# Mutating a nanobody against a MIP18 family-like protein

A leucine near the end of a helix lay at the centre of the site on the target, a MIP18 family-like domain-containing protein from the TACK group of archaea. The binder was a 114-residue nanobody. All structures and binding effects described here were computed, and none was measured.

Target sequence: MPNFRCVGVGVNREEIKRKVIEALKEVYDPEIPVDVYNLGLVYDINVDDEGNVKVVLGATAPGCPVAYMIVAQAEEAIRRKVPEAKNVQVELDLYRPWDPRRITKEGREKLKALYGYDIVEEMIKRMGLDSDNQQGA

Starting nanobody: DVQLQESGGGLVQAGGSLRLSCAASGSLLEFPSLGWWRQAPGKEREFVARILGDGSTALADSVKGRFTISIDSAENTLALQMNRLKPEDTAVYYCFAVSKSLYWGQGTQVTVSS

Modelled complex:
């Protein structure tokens, strides 16, 4: 078996990032039963040259007390799935309101299966995220 | 990885009942949500029912009061009890599970004759 230590002097940041994404797909929002990645709640994934991982999460609603539990669940999932990561830090960003337009295609399909219609389109309208608030004036 | 298999479909007269079951290759209690959709010939798929991990349910208006969705944890199956069946309930019924991915079963035919 080849000695990968000689080939990969540094860490493989792309592979770590891929594994982090897979771990985050196991972390579910407690009110919307879809994972945080497909809900568009993962704002940033940074992996440095030493294998330190920093993830920034949003929240579906401001002031939701369970948002901090999701941070802990995400850290646990990453540590379990990505043992080569050195430090794992998951932060909550409440300055950027969640934008349902960030929901992935897969997330949209999951939500449609659960609700029976394109609920993401309704969310966009109810949150005023369509192109113009003068719609219908 | 997750495999879903429906059973219990068939031919039934209007007013009759059927119970559909959906088995999974893993524990159904591990899924955040499970449910049923159906597709009649020449029509778009439509939502029938779903159940969440906390036991809460939702059903389509067209089946509310006639259909019941449940999880039988002892049998590790998702069930759809269908009562007072109508010819318009004729469709292929698909179970689904949401977890890391969205999984669909192969479908089971339900035919309701007048």

Residues are numbered sequentially along each chain, with no antibody scheme. The central leucine, target L114, shared a helical stretch with E109, K110, K112, A113 and Y115, followed by G116. The nanobody covered this stretch mainly with CDR3 and framework side chains, and also reached a target loop bearing Y28 and P33. Each mutant was compared with the baseline, the best design up to that point.

## K100G

The K100G mutant was predicted to bind the target worse than the starting design, and was dropped. In CDR3, K100 had formed a salt bridge with target E22, despite the like charge of target K81 nearby. Glycine kept the backbone hydrogen bonds to target Y28 and K110 but lost the bridge, suggesting that the charged side chain was useful on balance.

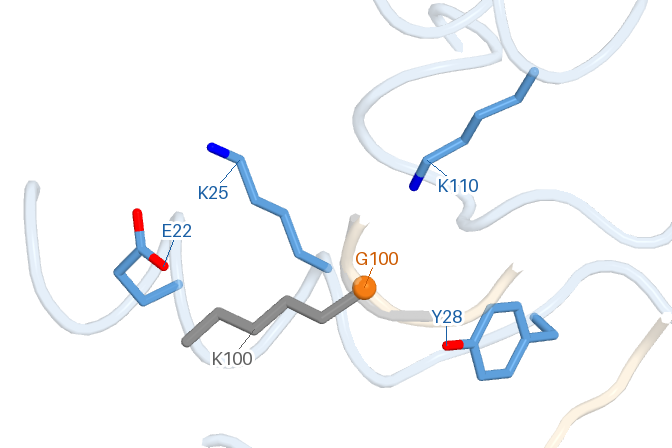
K100G beside target E22, K25, Y28 and K110, with the old side chain gray, the new one orange and target residues blue. Here and below, any dashes link polar atoms that lie close in one sampled model; the text follows the consensus of the predictions, so the two can differ.

## S33A

With S33A, the nanobody was expected to bind more avidly. The CDR1 serine had rested against target L114. Alanine kept that contact and added target P33, which binder P32 now reached as well. Removing a hydroxyl probably suited these nonpolar neighbours. The mutant became the baseline.

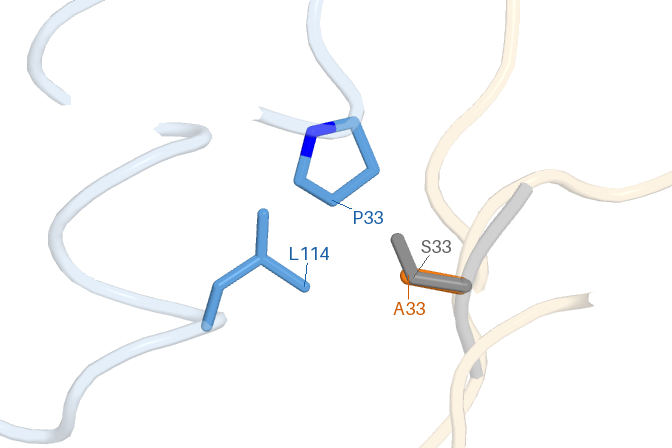
S33A with target P33 and L114.

## K100R

For K100R, the computed call was no difference. In the current baseline, K100 paired with target E26 rather than E22. Arginine preserved that salt bridge, remained near target K81 and added a backbone hydrogen bond to target Y28. Either cation appeared to serve, and the baseline kept its lysine.

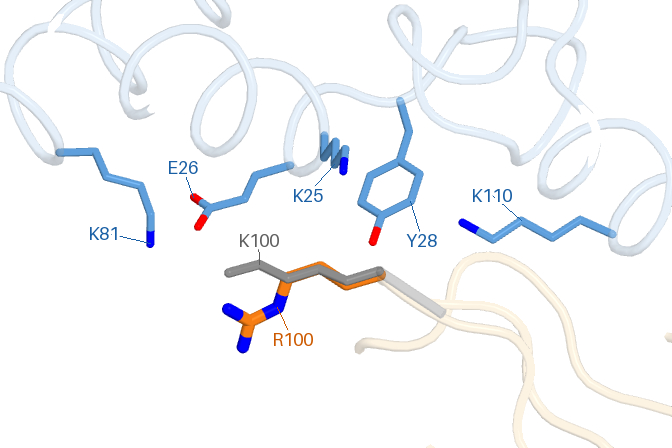
K100R among target K25, E26, Y28, K81 and K110.

## L34M, D54T, V98I and K100R

After L34M, D54T, V98I and K100R, the modelled nanobody held the target more tightly than the baseline did. Neither position 34 in CDR1 nor 54 in CDR2 made lasting contact, before or after. In CDR3, the larger I98 lay against target K110 and L114, as valine had. R100 bridged both target E22 and E26 and hydrogen-bonded to the E22 backbone.

K100R alone had been neutral, so the gain presumably needed at least one other mutation, but none could be singled out. All four were carried forward.

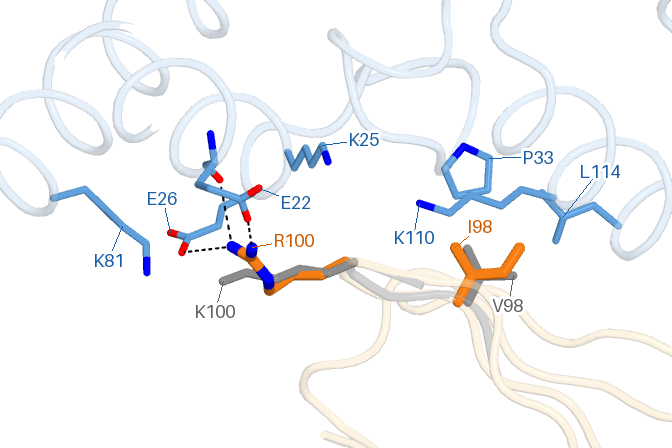
K100R and V98I with target E22, E26, K110 and L114.

## R50N, L52I, S99I and R100S

The mutant combining R50N, L52I, S99I and R100S was a weaker predicted binder than the baseline, and was discarded. In CDR2, N50 stayed against target L114 and added a hydrogen bond to its backbone, while I52 still met target P33. In CDR3, I99 lacked serine's backbone hydrogen bond to target K110, and S100 gave up the bridges to target E22 and E26. Losing the charge was a plausible cause, given K100G, but was not isolated.

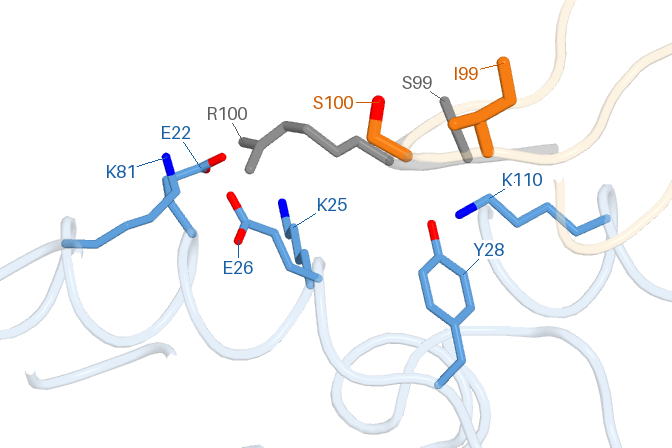
R100S and S99I near target E22, E26, Y28 and K110.

## A58L

The A58L mutant was predicted to bind better, and became the baseline. Alanine at this CDR2 position had made no lasting contact, whereas leucine reached target Y115. Binder F47 also met that ring, and R50 gained a hydrogen bond to the target L114 backbone. The added nonpolar contact apparently outweighed the loss of A33's contact with target P33 and of S99's backbone hydrogen bonds.

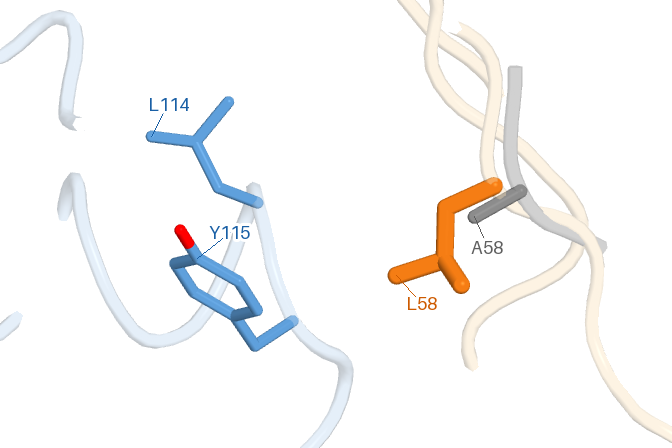
A58L beside target L114 and Y115.

## L52I

With L52I, the nanobody was expected to bind much as before. Both isomers lay against target P33, which seemed indifferent to where the side chain branched. The contacts of binder A33 and S99 lost with A58L reappeared, without evident benefit. Leucine was retained.

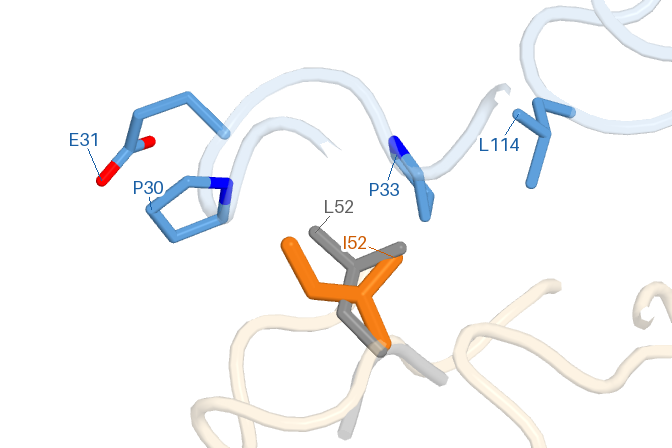
L52I near target P30, E31, P33 and L114.

## S99D

The computed call for S99D was no difference, and the baseline kept serine. Like serine, aspartate only grazed target K110. No salt bridge formed, probably because this CDR3 side chain was poorly placed to reach the lysine's charge.

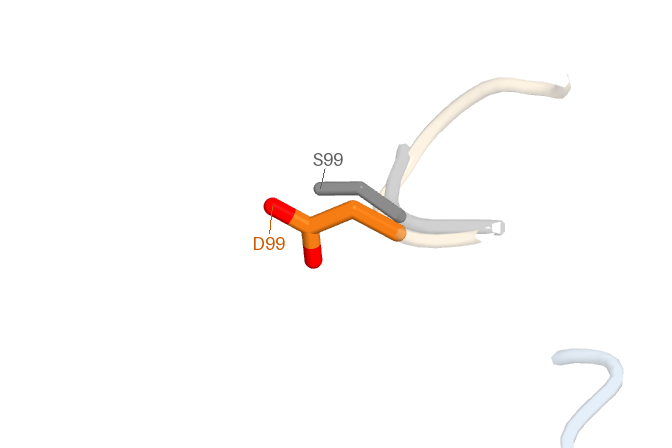
S99D, with no target residue close enough to be drawn.

## L58I, I98W, S99G and L102F

After L58I, I98W, S99G and L102F, the predicted hold on the target was far looser, and the mutant was dropped. It could not be placed reliably, so its contacts were unknown. In the baseline, L58 had met target Y115, I98 had met K110 and L114, and L102 had lain along E109, K110 and A113. Large rings at 98 and 102 may have crowded the helix, though the other mutations could have contributed.

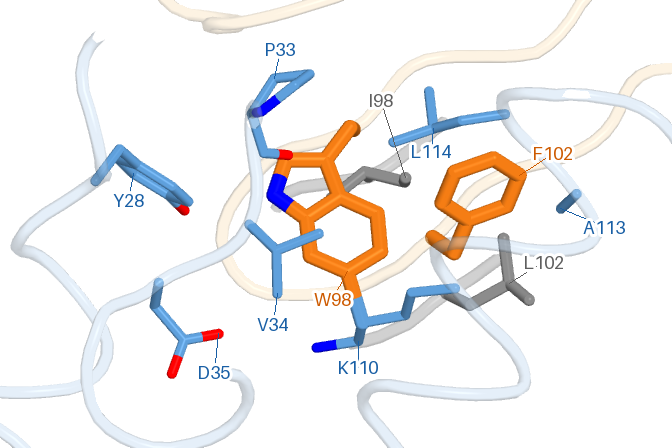
I98W and L102F with target Y28, P33, K110, A113 and L114.

## P32W, R100Y, S101Q and L102Y

The mutant carrying P32W, R100Y, S101Q and L102Y was a weaker binder in the prediction, and was set aside. In CDR1, W32 kept proline's contacts with target Y28 and P33 and extended to V34 and D35. Y100 leaned on target K25 but lost the E22 salt bridge. Position 101 remained marginal, and Y102 kept target K110 while losing E109 and A113. Wider contact with the loop apparently did not offset the CDR3 losses, although the individual effects were unresolved.

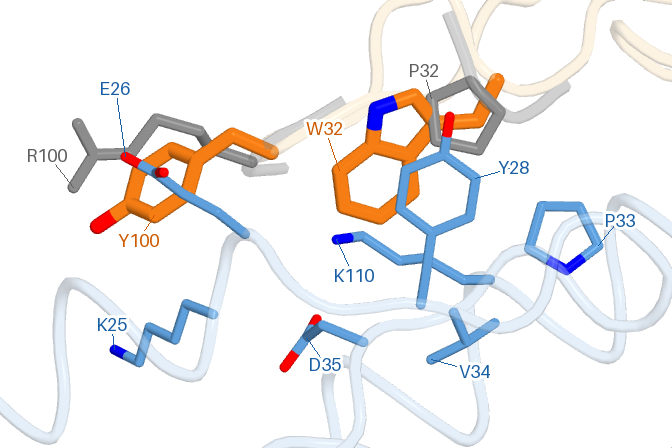
R100Y and P32W with target K25, E26, Y28, P33, V34 and D35.

## F96I

The F96I mutant was predicted to bind worse, so phenylalanine stayed. At the base of CDR3, isoleucine still touched target A113, but binder W37 lost target K112 and binder L102 lost target E109. S99 regained its backbone hydrogen bonds without making up the deficit. The ring may have helped seat the neighbouring side chains against the helix.

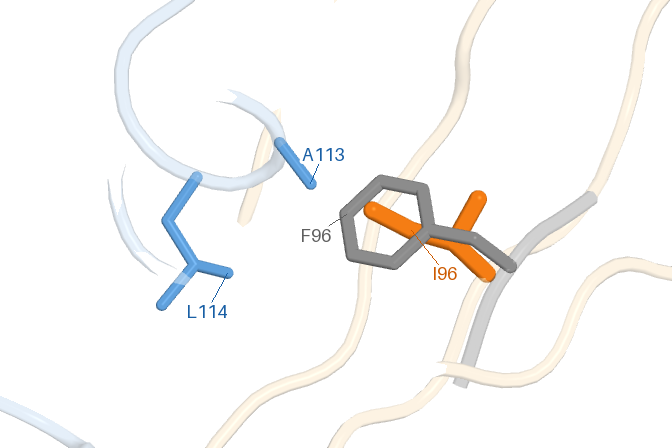
F96I beside target A113 and L114.

## P32L, L52T, F96L and L102R

With P32L, L52T, F96L and L102R, the nanobody was expected to bind far less avidly, and the baseline stood. No dependable arrangement of the complex emerged. The mutations altered binder P32 and L52, which had met target P33, and F96 and L102, which had covered target A113. Arginine at 102 might also have been repelled by target K110, but no single cause could be assigned.

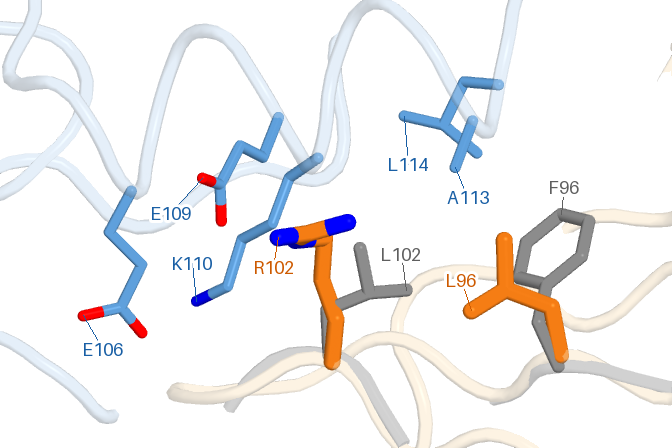
L102R and F96L, laid onto the earlier design's pose, with target E109, K110, A113 and L114.

## R50Y

For R50Y, the computed call was far worse, and arginine was kept. R50 had rested on target L114 and hydrogen-bonded to its backbone, whereas the tyrosine mutant had no reliable placement. Asparagine had made both contacts in an earlier, weaker combination, so they did not require a charge. A rigid ring may simply have fitted poorly beside the helix end.

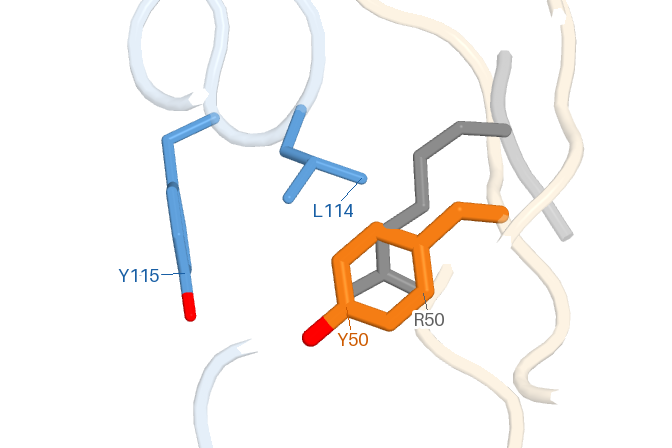
R50Y near target L114 and Y115.

## P32K, F96V, S101T and L102I

After P32K, F96V, S101T and L102I, the modelled hold was far looser than the baseline's, and the mutant was discarded. K32 kept target Y28 but lost P33, and T101 only brushed target K110. V96 no longer made steady contact, while I102 kept target E109 and K110 but lost A113. Although binder I98 picked up A113, thinner cover of that alanine was a plausible contributor, consistent with F96I.

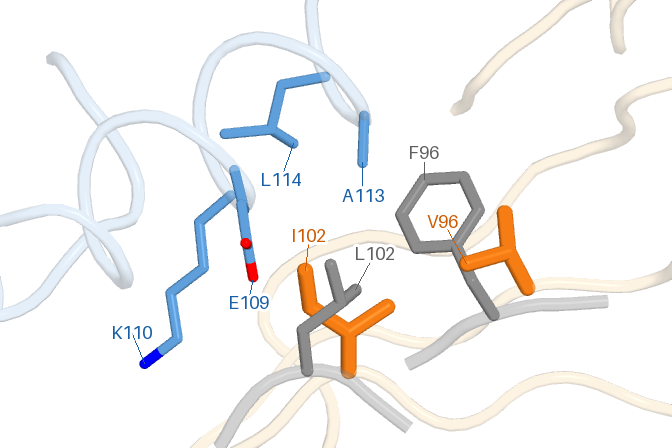
L102I and F96V with target E109, K110, A113 and L114.

## I98A

The I98A mutant was a far weaker predicted binder than the baseline, and was not kept. Isoleucine had spanned target K110 and L114, and alanine stayed in contact with neither. Binder A33 met L114 and CDR3 gained backbone hydrogen bonds, but these did not compensate. The shorter side chain probably left a gap in the middle of the interface.

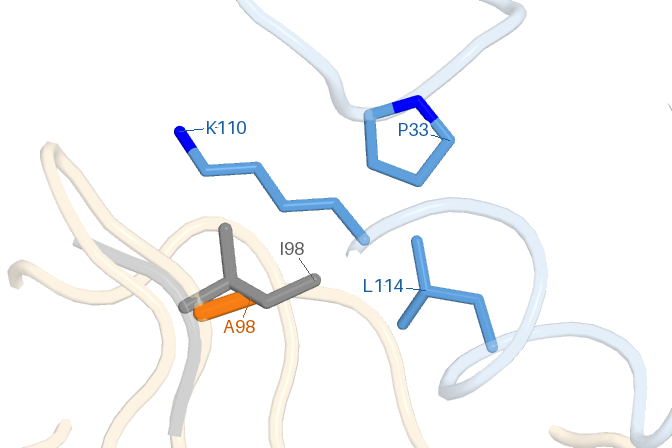
I98A with target P33, K110 and L114.

## The final design and what the predictions favored

The best design was the baseline established by A58L, carrying S33A, L34M, D54T, A58L, V98I and K100R. It was predicted to bind far better than the start, with a confidently modelled interface.

Final nanobody: DVQLQESGGGLVQAGGSLRLSCAASGSLLEFPAMGWWRQAPGKEREFVARILGTGSTLLADSVKGRFTISIDSAENTLALQMNRLKPEDTAVYYCFAISRSLYWGQGTQVTVSS

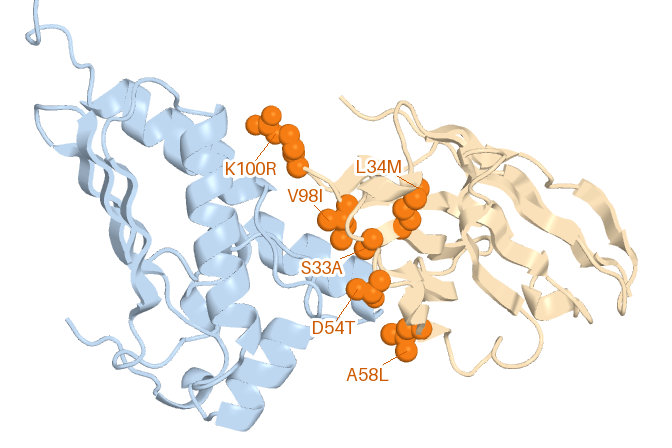
The whole final complex, with the target pale blue, the binder pale orange and side chains that differ from the start as orange spheres.

The predictions favored close nonpolar cover of the target helix. Binder position 98 needed a medium aliphatic side chain against target K110 and L114, and phenylalanine at 96 outperformed isoleucine over target A113. Binder L102 and framework W37 completed this cover, with W37 also hydrogen-bonding to the A113 backbone, though neither was mutated alone. Leucine at 58 extended the interface to target Y115, alongside binder F47, and R50 engaged the target L114 backbone.

Toward the target's Y28 and P33 loop, the predictions favored alanine over serine at binder position 33 and accepted leucine or isoleucine at 52. Binder P32 met both loop residues and was replaced only in combinations. Position 100 did best with lysine or arginine within reach of target E22 or E26.

The clearest changes to avoid were alanine at 98, tyrosine at 50, isoleucine at 96 and loss of the charge at 100. Every combination that replaced L102 also fared worse in the predictions, and an acid at 99 brought no gain.